Target, succinate dehydrogenase assembly factor 2 from Succinimonas (possibly a single domain): MITAGRLDSLRWQSRRGMKEIDLMLEPFVNRHIPELPDETVALYEKLLMCSDLELVRYLLRNVVPGDPELREIVELVISCHRKDFPDSAQGLE

Starting antibody Fv: VH: EVQLVESGGGLVQPGGSLRLSCAASGFTFSDYFMHWVRQAPGKGLEWVAYILSRKNSTDYADSVKGRFTISADTSKNTAYLQMNSLRAEDTAVYYCARYPVLLTEGGVDYLDYWGQGTLVTVSS VL: DIQMTQSPSSLSASVGDRVTITCRASQDINNELAWYQQKPGKAPKLLIYSASSLQSGVPSRFSGSGSGTDFTLTISSLQPEDFATYYCQQDQSLPFTFGQGTKVEIK

Predicted complex (target, then binder):
């Protein structure tokens, strides 16, 4: 299970200052990261190292990452967003 | 009509500084990543940097990190490239180009509009 | 960084010829590839995006194909205005990287 300090660091990193990205990442880090295994949390940390441009492409424009680790965590973030906000998921094209 | 107009190029000595401008019109400036791409004479294209003005999100090519600073003034719809500690290998035509954040029907993955370029020559 | 390698570096062709240019990525970029045309003294012009989608206003004689690591730009019947240098570019990740270019010259 993730420590409180690590979770707080991830919450801070998940606020990119871009509302389109923040609406996906903030719910994910608050709702799902606390229940995820350490290896998946490490994938999320890798995702947060991407530039904001890369995050837009992967999370909002449905670009499939070439890196298998990024692909795995991007798919999970998008899947969790669809489950959490089914009415709003149609606007993510 | 979308327009991107670069300016500020010129001749400068090694170690000198120059500031480039990219004036944009015909689109919502804060909805686009603004990019600089350069081309040395007779050579290919090299990505330099981007900025997203509404949060000052930036990234740089390794070749210019620490020497170049990209910035924007949203009230003027203008991106800037401050180039310090210039070297001969920075000699190039510098283009600005735009890249959308959201919502172009048809899945836009490209630099769809480029300015005319401005020439920077770094020479003694 | 993802390296983009174009082939050939240059070619000579006649009006009406079919021209094929290839681009290879150093790693899987799915379909995140664009093709640009550049004439001397001008900015690059986008021709093809997402490997195979034709940009608005580009003649249908231009086409793109490929996915993964191997991509092709084809000009089905070369016209006088097509003599230019062509670049591929990946936008899978930063830094965006370009092929070294292919110059298409008059035979």
């Amino acid at each position: 299970m993730i420590t409180a300090g690590r979770l707080d660091s991830l919450r801070w990193q998940s606020r990119r200052g871009m509302k389109e990205i923040d609406l996906m990442l903030e719910p994910f880090v608050n709702r799902h990261i606390p229940e995820l295994p350490d290896e998946t949390v490490a994938l999320y940390e890798k995702l947060l190292m991407c530039s904001d441009l890369e995050l837009v492409r992967y999370l909002l424009r449905n670009v499939v990452p070439g890196d298998p680790e990024l692909r795995e965590i991007v798919e999970l973030v998008i899947s969790c967003h669809r489950k959490d906000f089914p009415d709003s998921a149609q606007g993510l094209e | 009509e979308v327009q991107l107009v670069e300016s500020g190029g010129g001749l400068v000595q090694p170690g000198g500084s120059l500031r480039l401008s990219c004036a944009a019109s015909g689109f919502t400036f804060s909805d686009y990543f603004m990019h600089w791409v350069r081309q040395a004479p007779g050579k290919g294209l090299e990505w330099v940097a981007y900025i997203l003005s509404r949060k000052n999100s930036t990234d740089y090519a390794d070749s210019v990190k620490g020497r170049f600073t990209i910035s924007a003034d949203t009230s003027k719809n203008t991106a800037y490239l401050q180039m310090n500690s210039l070297r001969a290998e920075d000699t190039a035509v510098y283009y600005c180009a735009r890249y959308p954040v959201l919502l172009t029907e048809g899945g836009v993955d490209y630099l769809d509009y480029w300015g005319q370029g401005t020439l920077v020559t770094v020479s003694s | 960084d993802i390296q983009m390698t174009q082939s050939p570096s240059s070619l000579s062709a006649s009006v009406g010829d079919r021209v094929t240019i290839t681009c290879r990525a150093s790693q899987d970029i799915n379909n995140e590839l664009a093709w640009y045309q550049q004439k001397p003294g001008k900015a690059p012009k986008l021709l093809i995006y997402s490997a195979s989608s034709l940009q608005s206003g580009v003649p249908s004689r231009f086409s793109g194909s490929g996915s993964g690591t191997d991509f092709t730009l084809t000009i089905s019947s070369l016209q006088p205005e097509d003599f230019a240098t062509y670049y591929c570019q990946q936008d899978q990740s930063l830094p965006f990287t370009f092929g070294q270019g292919t110059k298409v010259e008059i035979k």

The site centers on a largely helical stretch of the target, where hydrophobic Leu53 and Val56 lie among charged Asp52, Glu54 and Arg57. Arg61 and the loop through Pro65 extend it, and a second patch runs from Arg16 to Glu20. Numbering is sequential along each chain. Binder residues are marked VH or VL, and unmarked residues belong to the target. All structures and binding outcomes here come from computation, not experiment.

## Round 1: VH position 54

VH p.Arg54Tyr removes a CDR-H2 salt bridge to Glu20. The prediction is essentially unchanged, and the starting sequence remains the working design. The tyrosine only grazes Gly17 and Met18, and VH Tyr99 loses contact with Arg61. The original ion pair appears dispensable.

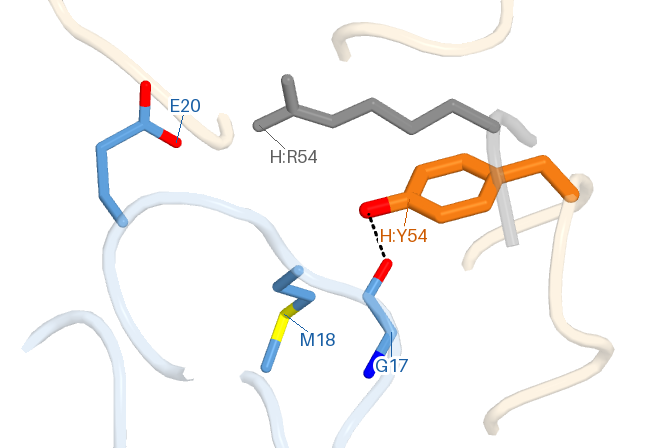
VH p.Arg54Tyr with target Gly17, Met18 and Glu20; in close-ups the old side chain is gray, the new one orange and target residues blue. The close-ups each come from a single predicted structure, whose polar contacts are dashed; some don't hold up in repeat predictions, and the text doesn't count them.

## Round 2: VH position 55

VH p.Lys55Arg replaces a lysine that lies along Arg16, Gly17 and Met18, hydrogen-bonds to the Arg16 backbone and pairs with Asp52. The calculation disfavors it, so lysine stays. Arginine keeps both polar interactions but brings its charge close to Arg16, while VH Tyr99 loses Arg61. The bulkier cation may fit this basic patch poorly.

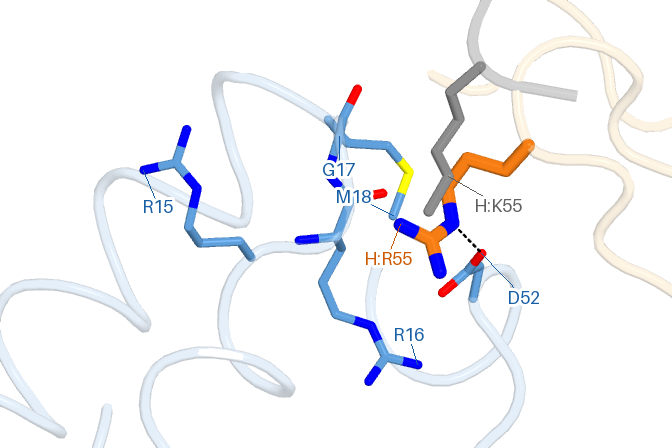
VH p.Lys55Arg with target Arg15, Arg16, Gly17, Met18 and Asp52.

## Round 3: VL position 93

VL p.Ser93Arg changes a CDR-L3 serine that only brushes Glu54 and Tyr58. The variant comes out ahead in the prediction and becomes the working design. Arginine forms salt bridges with Glu54 and Asp67, probably supplying the reach and charge that serine lacks. VL Asp28 also pairs with Arg71 and VL Gln92 gains a hydrogen bond to Tyr58, although VH Lys55 releases Asp52.

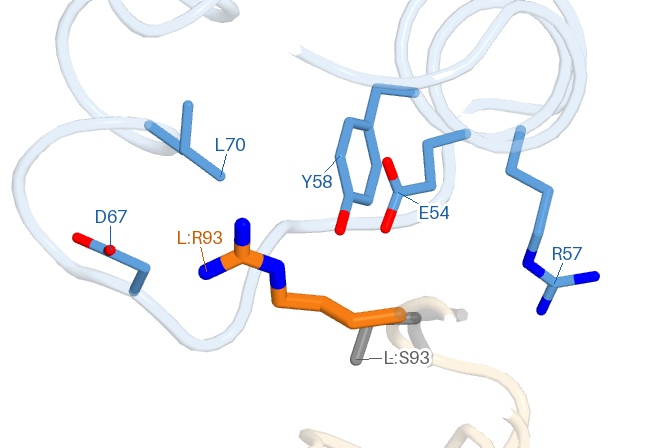
VL p.Ser93Arg with target Glu54, Arg57, Tyr58, Asp67 and Leu70.

## Round 4: VL position 93

VL p.Arg93His exchanges the partner of Glu54 and Asp67 for an imidazole. By the model, this variant is less likely to bind, and arginine is retained. Histidine makes only glancing contact with Glu54 and Tyr58, and the recently gained VL Asp28 and VL Gln92 interactions disappear. It is presumably too short and too weakly charged to link the acids.

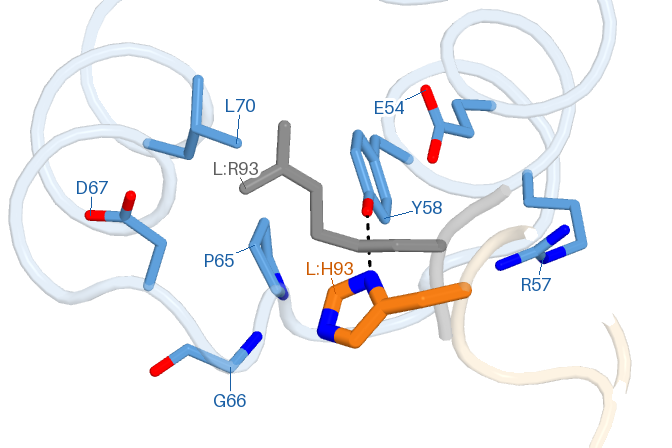
VL p.Arg93His with target Glu54, Arg57, Tyr58, Pro65, Gly66, Asp67 and Leu70.

## Round 5: VH position 55

VH p.Lys55Arg is now made alongside VL Arg93, where the lysine simply rests against Gly17. It falls behind in the prediction and is dropped. Arginine contacts Gly17 and Met18 and hydrogen-bonds to the Gly17 backbone, which does not explain the decline. No clash of charges appears here, so repulsion from Arg16 cannot account for both results.

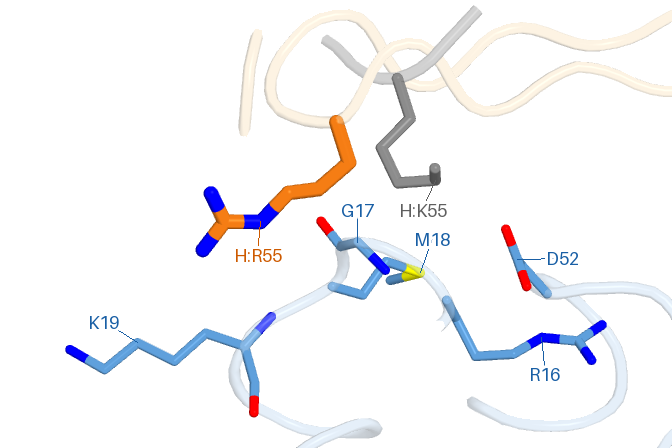
VH p.Lys55Arg with target Arg16, Gly17, Met18, Lys19 and Asp52.

## Round 6: VL position 93

VL p.Arg93Leu puts a hydrophobic side chain in place of the one bridging Glu54 and Asp67. It is predicted to destabilize the complex and is not kept. Leucine scarcely reaches Glu54 or Tyr58, and the same VL Asp28 and VL Gln92 interactions vanish. VH Lys55 regains Asp52 but sits near the like-charged Arg16. Serine, histidine and leucine together suggest that this position needs a long cation.

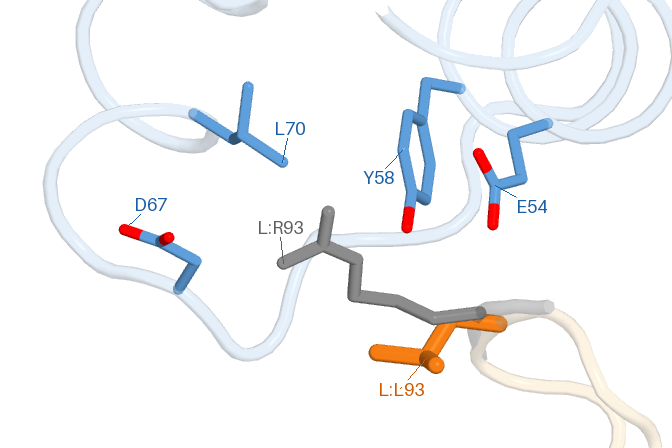
VL p.Arg93Leu with target Glu54, Tyr58, Asp67 and Leu70.

## Round 7: VH position 57

VH p.Ser57Gln lengthens a CDR-H2 residue that sits against Asp52 and hydrogen-bonds to it. The calculation strongly disfavors the substitution, and serine remains. The complex cannot be modelled with confidence, so no new contacts can be assigned. A short hydroxyl side chain may suit this close approach better than a long amide.

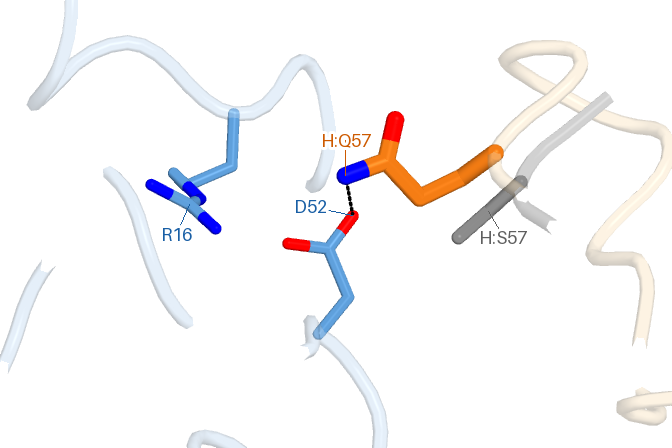
VH p.Ser57Gln with target Arg16 and Asp52.

## Round 8: VH position 33

VH p.Phe33Leu removes the CDR-H1 ring that covers Leu53 and Val56. Binding becomes less likely by the model, so phenylalanine stays. Leucine holds Leu53 but misses Val56, while VL Gln92 gains a hydrogen bond to the Gly66 backbone. The smaller side chain probably fits this hydrophobic patch less closely.

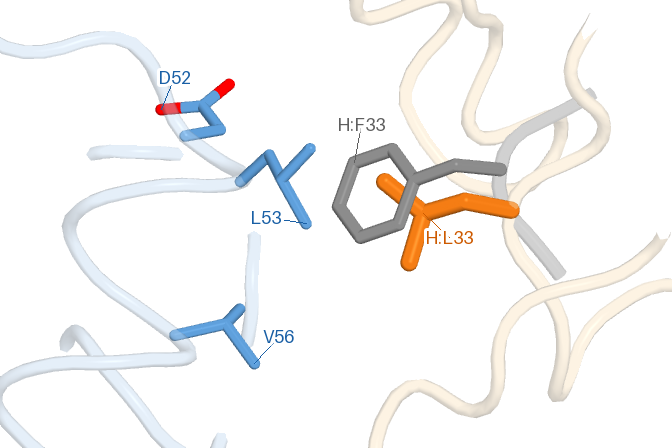
VH p.Phe33Leu with target Asp52, Leu53 and Val56.

## Round 9: VL position 30

VL p.Asn30Gly removes a CDR-L1 side chain that just skims Val64. The calculation shows no clear preference, and asparagine is kept. Glycine makes no consistent contact, and VL Asp28 loses its salt bridge to Arg71. Both peripheral interactions seem to contribute little.

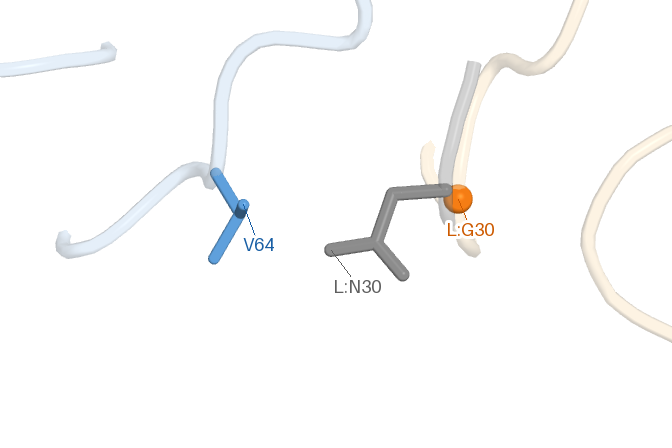
VL p.Asn30Gly with target Val64.

## Round 10: VL position 96

VL p.Phe96Met replaces a CDR-L3 ring lying against Leu53. The variant comes out level in the prediction and is not adopted. Methionine has no lasting target contact, but VL Gln92 bonds to the Gly66 backbone and VL Arg93 reaches Leu70. These gains may offset the loss, or the ring may matter little.

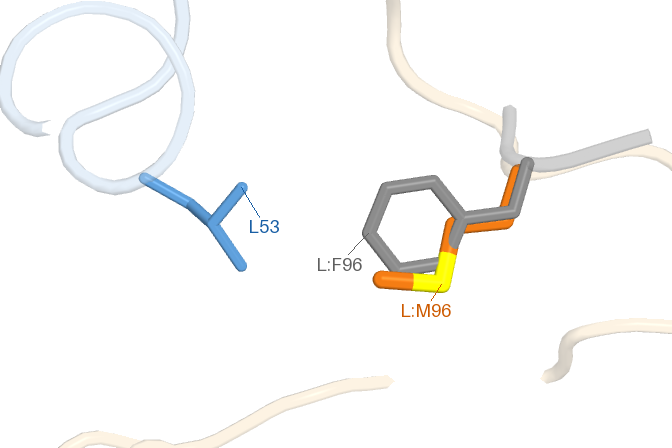
VL p.Phe96Met with target Leu53.

## Round 11: VH position 57

VH p.Ser57Arg places a cation where serine hydrogen-bonds to Asp52. The prediction puts it behind the working design, which is unchanged. Arginine pairs with Asp52, lies against Arg16 and bonds to its backbone, while VL Asp28 loses Arg71. The setback is smaller than with glutamine, perhaps because the salt bridge partly compensates for excess length.

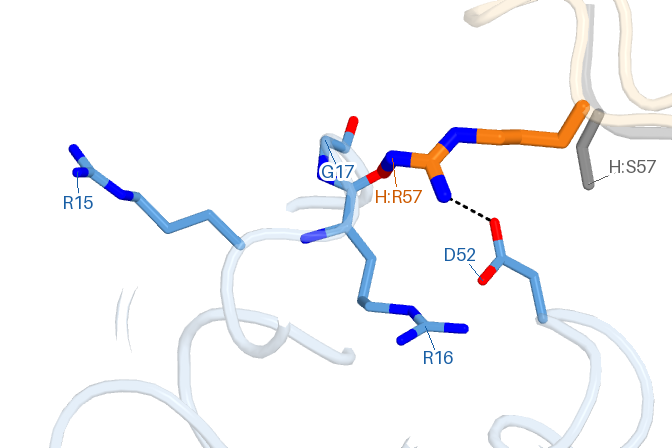
VH p.Ser57Arg with target Arg15, Arg16, Gly17 and Asp52.

## Round 12: VH position 109

VH p.Asp109Asn neutralizes a CDR-H3 residue that pairs with Arg57 and leans on Arg61. Predicted stability is about the same, and aspartate stays. Asparagine keeps the Arg61 contact and adds a hydrogen bond to it. The charge may be expendable because VL Glu32 and VL Asp91 also engage Arg57.

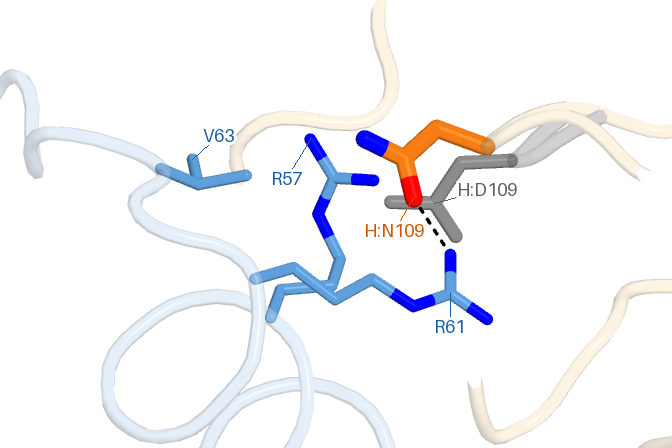
VH p.Asp109Asn with target Arg57, Arg61 and Val63.

## Round 13: VH position 100

VH p.Pro100Phe replaces a CDR-H3 proline that has no persistent target contact in the working design. The substitution is favored by the calculation and carried forward. The ring settles against Arg61, as VH Val101 loses its backbone hydrogen bond to that residue and VH Leu103 loses contact with it. VL Gln92 gains the Gly66 backbone, and VL Arg93 gains Leu70. An aromatic face plausibly suits the arginine, although removing proline may also let the loop adjust.

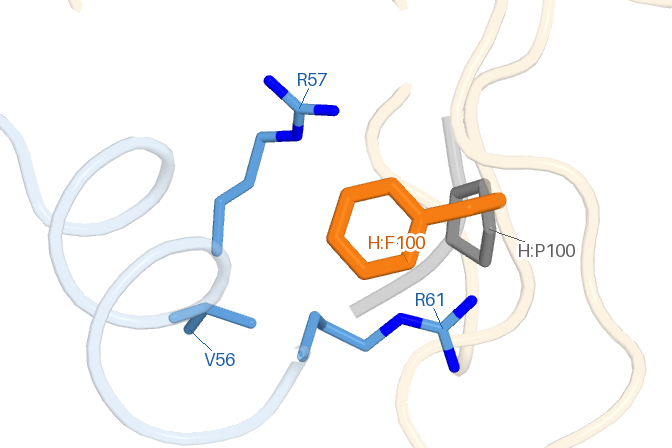
VH p.Pro100Phe with target Val56, Arg57 and Arg61.

## Round 14: VH position 33

VH p.Phe33Tyr adds a hydroxyl to the ring resting on Leu53. The model rates binding as less likely, and phenylalanine is retained. Tyrosine still meets Leu53, but VL Phe96 loses it, VH Leu52 loses Met18 and VH Arg54 loses Glu20. The hydroxyl may displace its neighbors; with the leucine result, this suggests a close fit around phenylalanine.

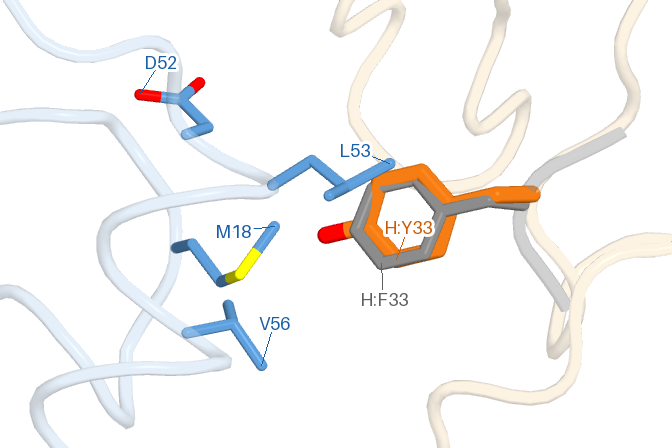
VH p.Phe33Tyr with target Met18, Asp52, Leu53 and Val56.

## Round 15: VL position 94

VL p.Leu94Phe enlarges a residue that lies against Glu54 and hydrogen-bonds to it through its own backbone. It is predicted to destabilize the complex markedly, so leucine remains. Phenylalanine keeps those interactions and adds Ser51 and Leu53. The contacts do not explain the large decline, though crowding is possible.

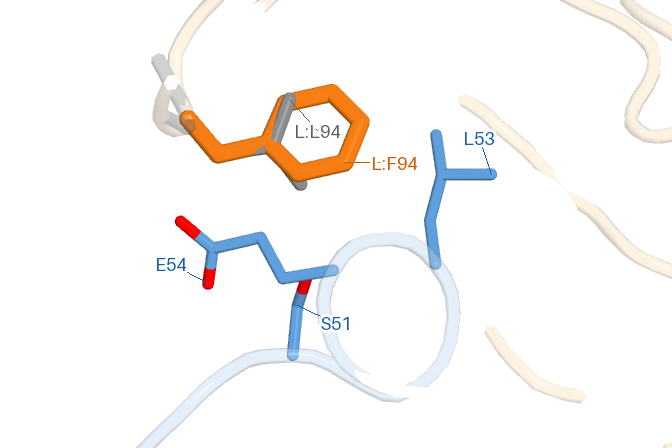
VL p.Leu94Phe with target Ser51, Leu53 and Glu54.

## Round 16: VH position 101

VH p.Val101Ala trims a CDR-H3 residue now in marginal contact with Arg61. The change is predicted to stabilize the complex and joins the working design. Alanine is equally marginal, but VH Leu102 gains Met18, VH Leu103 gains Glu20 and VH Lys55 pairs with Glu20. Meanwhile VH Leu52 loses Met18, VH Arg54 loses Glu20 and VH Lys55 loses its bond to the Gly17 backbone. The benefit is probably indirect, with the smaller residue letting the loop settle.

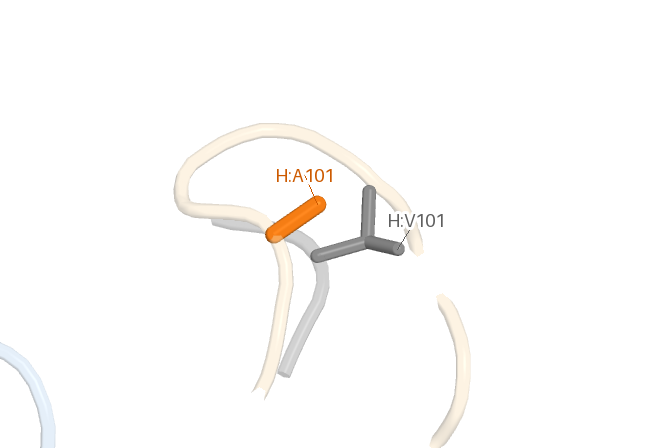
VH p.Val101Ala, with no target residue near enough to be drawn.

## Resulting design and target preferences

The best design combines VL p.Ser93Arg, VH p.Pro100Phe and VH p.Val101Ala. Its interface is modelled with confidence, and it comes out far ahead of the start in the prediction.

Final Fv: VH: EVQLVESGGGLVQPGGSLRLSCAASGFTFSDYFMHWVRQAPGKGLEWVAYILSRKNSTDYADSVKGRFTISADTSKNTAYLQMNSLRAEDTAVYYCARYFALLTEGGVDYLDYWGQGTLVTVSS VL: DIQMTQSPSSLSASVGDRVTITCRASQDINNELAWYQQKPGKAPKLLIYSASSLQSGVPSRFSGSGSGTDFTLTISSLQPEDFATYYCQQDQRLPFTFGQGTKVEIK

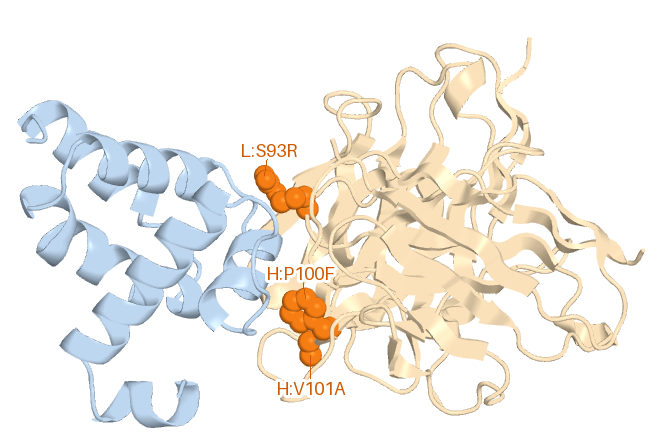
The final complex, with the target pale blue, the binder pale orange and side chains that differ from the start as orange spheres.

The predictions favor aromatic cover over the center of the site, with VH Phe33 on Leu53 and Val56, and VH Phe100 against Val56, Arg57 and Arg61. A small residue at VH 101 appears to help the neighboring leucines meet Met18 and Glu20. Glu54 calls for a long cation at VL 93 and leucine at VL 94, while Asp52 is best met by the short hydroxyl of VH Ser57. Arg57 is held by VH Tyr99 and the acids VL Glu32, VL Asp91 and VH Asp109, of which only the last was varied, and it tolerates an amide. VH 54, VL 30 and VL 96 also accept the substitutions tried.

The calculations argue against leucine or tyrosine at VH 33, arginine at VH 55, and histidine or leucine at VL 93. They also disfavor long side chains at VH 57 and phenylalanine at VL 94, even where these add contacts.